How does a binder grip exposed hydrophobic side chains when charges and polar backbone groups lie all around them? That is the problem posed by this site on mitochondrial elongation factor Ts from Dictyostelium discoideum.

The target sequence: PTELVVQLRKKTQSPVQECKKALQASNNDMDGAIKWLLEKGKATAEKLKSRVSAEGIISVLVDSGSGKAVILEMNSETDFVSRGDIFRNLARDISKATLSNPISGGKLAENGILELDPTQVENIYPIKINITNEDGVAEEMTIKDSIVRIVSKLRENIVIRRASFIQPLNNNNNNSKSYISSYAHDSTSEKKDVGRLGSIVQFEYQGDCNNMNSLKEFANQLAIHIVSNSPSVVTVNDIPSSVLEECKNNNKNPESLYDDMVLYEQSYMYSPDHSVKQYLEILSEKLGIKNLSVKTFRRYAIGETAERV

Our starting binder, a 120-residue nanobody: QLQLVESGGGLVQAGGSMRLSCAASGTFSHYAMGWHRQAPGKQRELVARIYSGATDYDDSVKGRFTISRDNTKNTVYLQMNSLKVEDTAVYYCAAGEYLNFNSGWEYDYWGQGTQVTVSS

Structure prediction before any mutation:
């Protein structure tokens, strides 16, 4: 039994007490014990699903070579869990896998961003991915199973709240080039890939940029601007009609929304005498390119969309 | 059964420093570890905890106490700086197997305690 408990623990990464229970329930049959732990973990995860999980992290990842990016919110019940390596590494592993694999589901917005519902991430990717275990070693398992294991271990509800995915531009009849930047704020990581706030931003332009370092610097600064200023749309024309109707129903001028919602209308944080739109125009000329624009962006803050049940 | 043994306590003057150690009888890398203390006439309270690289501290000791662990020696430490008379207590090492952190985290194994006395 002691040797079997050690073996089962190494194989499953389950707490010692649960391994003992699993072996007892399975008459010391190792395969039976593994199955028992899996089913117990599923039951625990189901029991905990209704708990409010308002703490967490934002993970951002950009693959410049393929023109893809992901921003992911993963929540926990306590801040202590969300600051732990196991939790943060899981979010990184999920983001990496989401970026590296074909996505066949989700809602593709006209601007090229794919909005992923939590069930789409867990269920659309039934493939095994590399998950970093407690020993720092990669194990292959599904995203769904990795969450079940961690929930059963930590006894906290853990959810993927949302994810947004930027896909490469479709350039069939357009000489457009793109660049993607990201930013994670309040990061304790040297990689600056996780934090309590985050953004991803996709830029589009034509022509040959005469100073890519300046473009990259601006792109990074705009990602920071987006985190700090909380826009929700790129241009005035992107304001949802429902928001405009609500504004009219409350007898408010729609222009009162611009500073709060519209990226292009905001005073640019790094050149406050210019709007973001004006600065994009100035920078386009300076870099020798045409039509430098923001194609899409997403900004996440921990718990901003969490609902109490 | 995990056995925990504290050491390093004793008498120290206010403003001084002291380092407590807690040796575990076996591999503990996957346990959540904590230091608790109990002053005369008071209930036992959490001082510091560590799990998966994350640390947490009671407000009364933030900036003065540091919890750390050495998994190769199966030992957890509490470095206590700028000690105050009100830090006088029996300090206990505790270990838990991934219990719910919302409810004040229940620990499965406890050491016998080590006395820390801070004189004015």
């Amino acid at each position: 039994p002691t040797e079997l408990v050690v073996q089962l623990r190494k194989k499953t990464q389950s707490p010692v007490q649960e391994c003992k229970k699993a072996l007892q329930a399975s008459n010391n049959d190792m395969d039976g014990a593994i199955k028992w732990l899996l089913e117990k973990g599923k039951a625990t995860a189901e029991k905990l699903k209704s708990r409010v999980s308002a703490e967490g992290i934002i993970s951002v990842l950009v693959d410049s070579g393929s023109g893809k990016a992901v921003i992911l919110e993963m929540n926990s019940e306590t801040d202590f869990v969300s600051r732990g390596d196991i939790f943060r590494n899981l979010a990184r592993d999920i983001s990496k896998a989401t970026l590296s694999n074909p996505i066949s589901g989700g809602k593709l917005a006209e601007n090229g961003i794919l909005e992923l519902d939590p069930t789409q991430v867990e269920n659309i990717y039934p493939i095994k991915i590399n998950i970093t275990n407690e020993d720092g070693v990669a194990e292959e398992m599904t995203i769904k199973d990795s969450i079940v294991r961690i929930v059963s271990k930590l006894r906290e509800n853990i959810v993927i709240r949302r994810a947004s995915f930027i896909q490469p531009l479709n350039n069939n009849n357009n000489n457009s080039k793109s660049y993607i930047s990201s930013y994670a704020h309040d990061s304790t990581s040297e990689k600056k890939d996780v934090g309590r706030l985050g953004s991803i931003v996709q830029f589009e332009y034509q022509g040959d940029c005469n100073n890519m370092n300046s473009l990259k610097e601006f792109a990074n600064q705009l990602a920071i601007h987006i985190v700090s200023n909380s826009p929700s749309v790129v241009t005035v024309n992107d304001i949802p009609s429902s928001v405009l109707e609500e504004c009219k129903n409350n007898n408010k001028n729609p222009e009162s929304l611009y500073d709060d919602m519209v990226l292009y209308e905001q005073s640019y944080m790094y050149s406050p005498d210019h709007s973001v739109k004006q600065y994009l125009e100035i920078l386009s000329e300076k870099l020798g390119i045409k039509n430098l624009s923001v194609k899409t962006f997403r900004r996440y803050a921990i718990g901003e969309t969490a609902e109490r049940v | 059964q995990l056995q925990l043994v504290e050491s390093g306590g004793g008498l120290v003057q206010a403003g001084g420093s002291m380092r407590l150690s807690c040796a575990a009888s076996g591999t503990f890398s996957h346990y959540a570890m904590g230091w608790h203390r109990q002053a005369p006439g008071k209930q036992r309270e959490l001082v510091a905890r560590i799990y998966s690289g994350a640390t947490d501290y009671d407000d009364s000791v933030k900036g003065r106490f540091t919890i750390s662990r050495d998994n190769t020696k199966n030992t957890v430490y509490l470095q206590m700086n700028s000690l105050k008379v009100e830090d006088t207590a029996v300090y206990y090492c505790a270990a838990g197997e991934y219990l719910n952190f919302n409810s004040g985290w229940e620990y499965d194994y406890w050491g016998q305690g080590t006395q820390v006395t801070v004189s004015s």

Numbering runs sequentially along each chain, without an antibody scheme. Every structure and every change in binding here is computed, not measured. Each mutant is built on, and compared with, the best design so far, called the template.

## N100K

What's the likely effect of N100K, in CDR3? Likely a large loss in binding. The asparagine rests against the target's R155, whereas the lysine mutant cannot be placed reliably on the target. Repulsion between positive charges is a plausible cause. We keep N100.

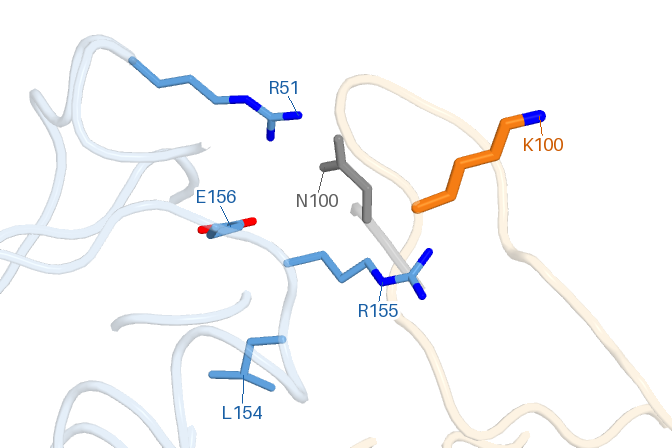
N100K with target R51, L154, R155 and E156, showing the old side chain in gray, the new in orange and target residues in blue. Here and below, any dashes link polar atoms that lie close in one sampled model; a bond that most other predictions lack is treated as absent in the text.

## R49F

Is R49F, in CDR2, worth synthesizing if we go by predicted affinity? No, it is expected to bind far worse. R49 lies against the target's F80, so we might imagine the rings pairing up, but no dependable complex emerges. The contacts don't say why. R49 stays.

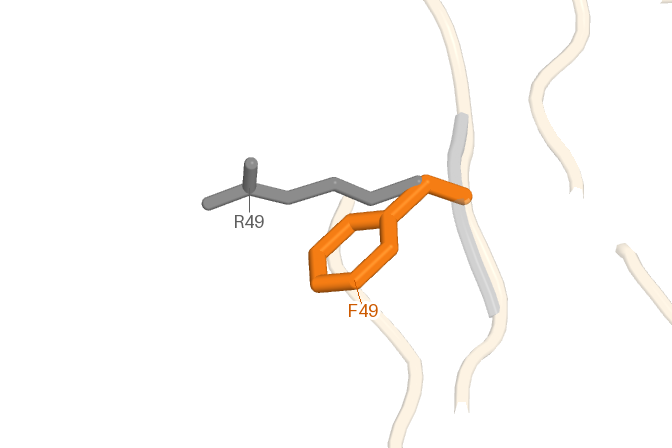
R49F, with the old binder laid onto the new pose and no target residue near enough to draw.

## N100G

Would N100G be a gain or a loss for binding? A predicted gain. Glycine gives up the asparagine's packing and only grazes the target's L154 and R155. The binder's Y98 now settles against target F80 and L154, although CDR2 loses some packing. Perhaps glycine's flexibility lets CDR3 seat itself better. This mutant becomes the template.

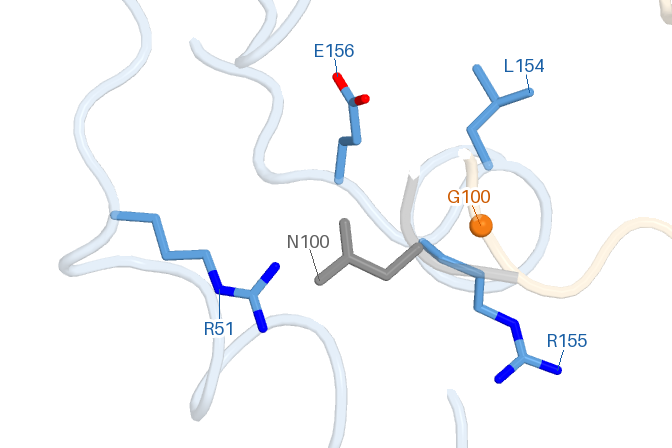
N100G with target R51, L154, R155 and E156.

## A54S/F101Y

Does A54S/F101Y sacrifice modelled binding strength? No, predicted strength improves. In CDR2, serine keeps alanine's packing against the target's F80 and R83 and adds hydrogen bonds to R83 and the F80 backbone. In CDR3, tyrosine meets F80 as phenylalanine does. The new bonds are a tempting explanation, but neither substitution is tested alone. Both join the template.

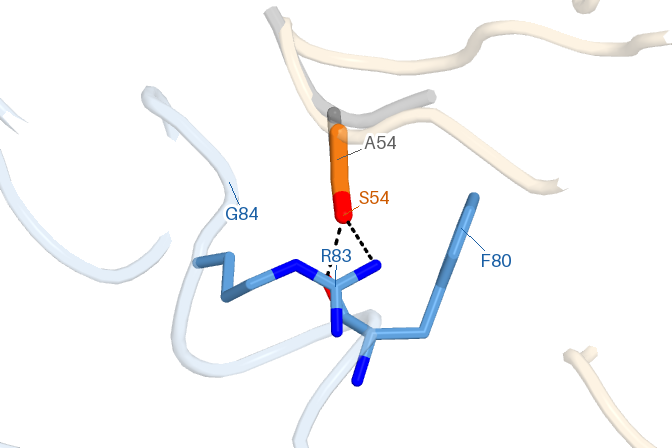
A54S with target F80, R83 and G84.

## L99D

What should we expect from L99D, in CDR3? Likely a loss in binding. Leucine only brushes the target's R155, while aspartate forms a salt bridge with it. However, the binder's Y101 leaves target F80, and its D56 comes close to the like-charged target D79. Those costs may outweigh the bridge. The template stands.

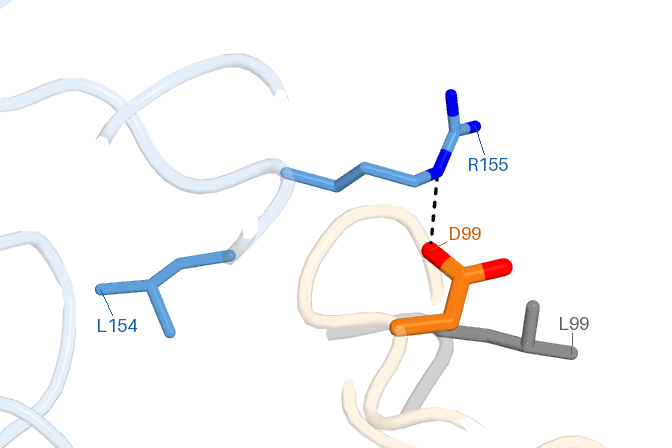
L99D with target L154 and R155.

## S52N

Is S52N, in CDR2, worth making if the goal is higher predicted affinity? Probably not; computed binding looks unchanged. Asparagine keeps the main-chain bond to the target's D85 and the packing against I86, but drops serine's other hydrogen bonds to their backbone. The binder's S54 also loses target R83, while its H30 and E97 gain contacts that may compensate. We keep S52.

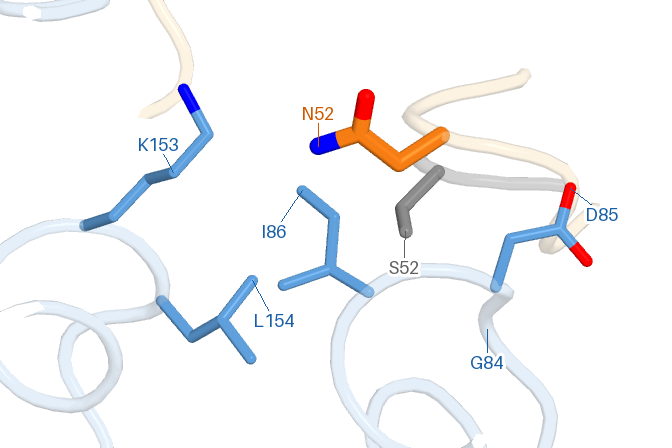
S52N with target G84, D85, I86, K153 and L154.

## S52V/S54A

Would S52V/S54A be a gain or a loss? A large predicted loss, with no trustworthy bound structure. These substitutions remove the CDR2 hydroxyls that bond to the target's R83 and its backbone at F80, D85 and I86. Since earlier designs dock with alanine at 54, branched valine is the likelier culprit, though it is not isolated here. Both serines stay.

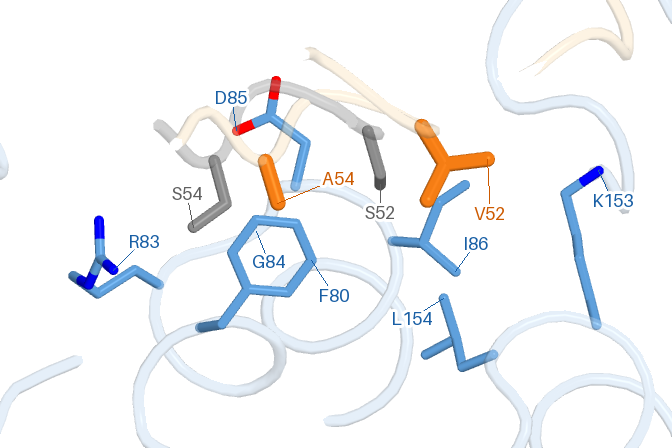
S52V/S54A with target F80, R83, G84, D85, I86, K153 and L154.

## L99H

Is L99H predicted to sacrifice binding strength? No, modelled strength is preserved. Histidine, like leucine, merely skims the target's R155, and a new contact between binder H30 and target E134 brings no evident benefit. The template is unchanged.

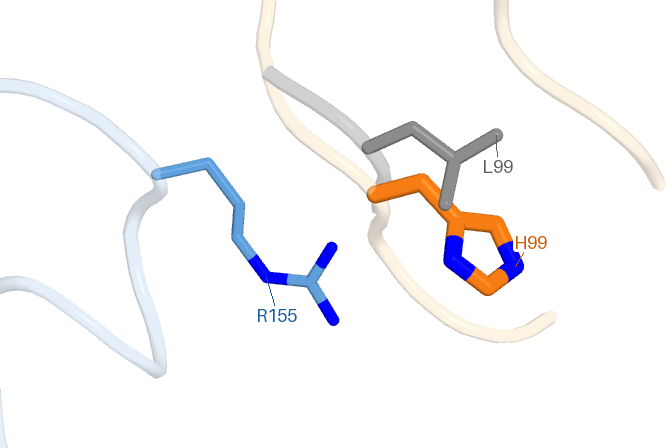
L99H with target R155.

## L99Y

What's the likely effect of L99Y? Likely a gain in binding. Tyrosine keeps leucine's glancing contact with the target's R155 and just reaches Q17. Such light contacts don't explain the gain, though the larger ring might help shape the loop. Y99 enters the template.

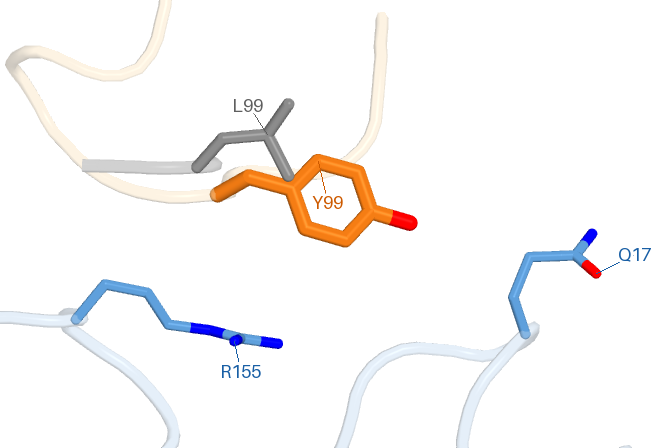
L99Y with target Q17 and R155.

## Y101G

Judging by computed affinity, is Y101G worth synthesizing? No, it is predicted to bind much worse. In the template, this CDR3 ring lies against the target's T78 and F80. Glycine offers a backbone hydrogen bond to target E156 instead, and the binder's Y51 loses target I86. Even with new bonds from CDR1, polar contacts seem a poor replacement for that packing. Y101 stays.

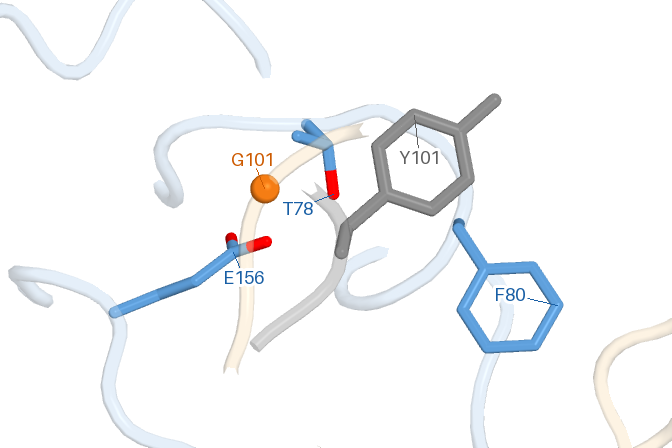
Y101G with target T78, F80 and E156.

## G53N

Would G53N, in CDR2, be a gain or a loss for binding? A large computed loss. Glycine hardly meets the target's D85, while asparagine presses against it and forms a hydrogen bond. But despite other added contacts, binder S54 lets go of target R83, and binder H30 loses its bond to target R9. A side chain here may distort the turn, and we keep glycine.

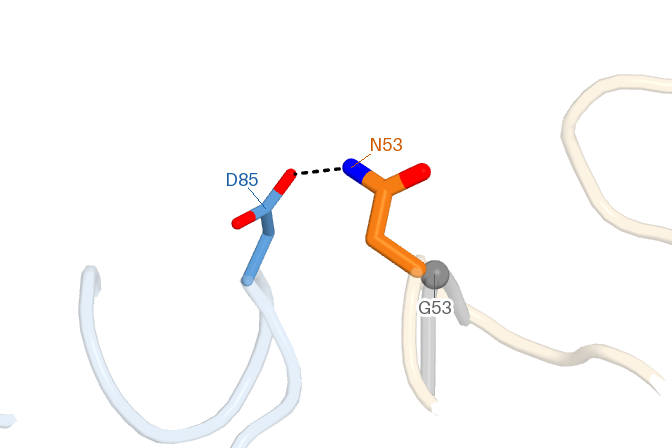
G53N with target D85.

## Y99G

Does Y99G sacrifice computed binding strength? Yes, a great deal of predicted strength is lost. The nanobody docks differently, moving position 99 from the edge of the target's Q17 and R155 to the edge of K191 and K192. This suggests that a side chain with little direct contact can still support the loop's binding shape. Y99 remains.

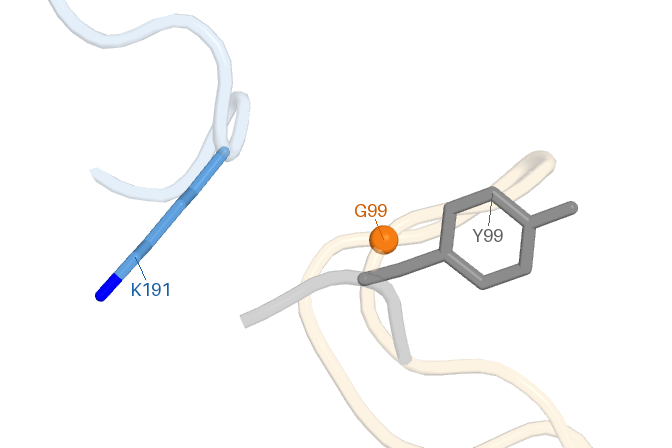
Y99G with target K191, the old binder laid onto the new pose.

## Y99Q/Y101V

What is Y99Q/Y101V likely to do? It is expected to weaken binding. Glutamine still brushes the target's R155 but no longer Q17, and valine still meets T78 and F80. Binder D56 gains a salt bridge to target R83, while binder E97 loses its packing against target P15. Losing aromatic bulk may matter, but we cannot divide the blame. Both tyrosines stay.

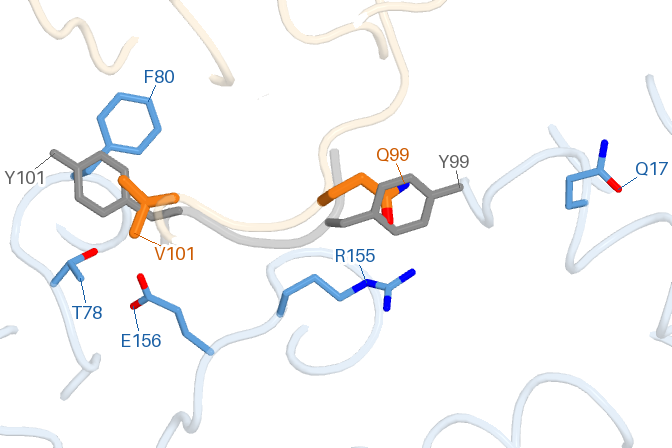
Y99Q/Y101V with target Q17, T78, F80, R155 and E156.

## H30I

Is H30I, in CDR1, worth synthesizing for a gain in predicted affinity? Probably not; computed binding is about the same. Isoleucine loses histidine's hydrogen bond to the target's R9 but still lies against it and reaches Q13, while binder S29 bonds to target E134. The trade appears even, and H30 stays.

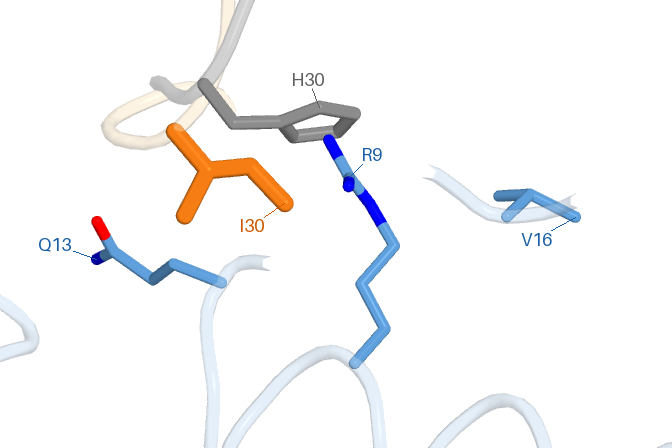
H30I with target R9, Q13 and V16.

## What the site asks for

The best design is A54S/L99Y/N100G/F101Y, predicted to bind far better than the start, with a confidently modelled interface.

Its sequence: QLQLVESGGGLVQAGGSMRLSCAASGTFSHYAMGWHRQAPGKQRELVARIYSGSTDYDDSVKGRFTISRDNTKNTVYLQMNSLKVEDTAVYYCAAGEYYGYNSGWEYDYWGQGTQVTVSS

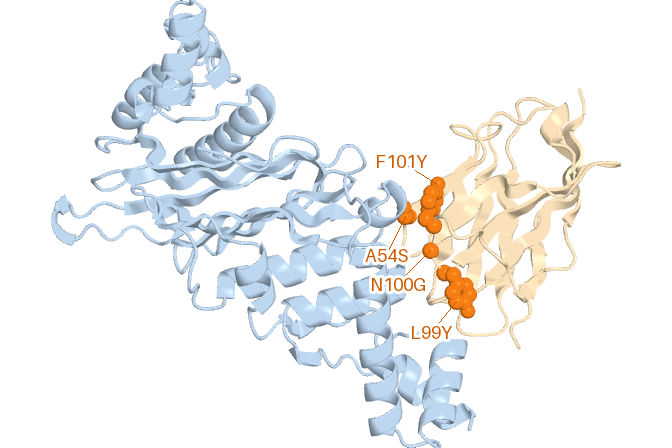
The whole final complex, with the target pale blue, the binder pale orange and side chains that differ from the start as orange spheres.

So what does this target want? The predictions favor aromatic rings around its F80, supplied by the binder's Y51, Y98, Y101 and W105. Beside them, they favor small hydrogen-bonding side chains at binder positions 52 and 54 to meet the target's backbone and R83, with glycine between. CDR3 does best with tyrosine at 99 and glycine at 100, while its E97 bonds to the backbone of target V16. Binder position 30 accepts histidine or isoleucine against target R9.

In the binder, the predictions argue against lysine at 100, phenylalanine at 49, glycine at 99 or 101, and removing both CDR2 serines. They also disfavor aspartate at 99 and asparagine at 53, where an attractive new bond comes with lost contacts around the target's F80 or R83.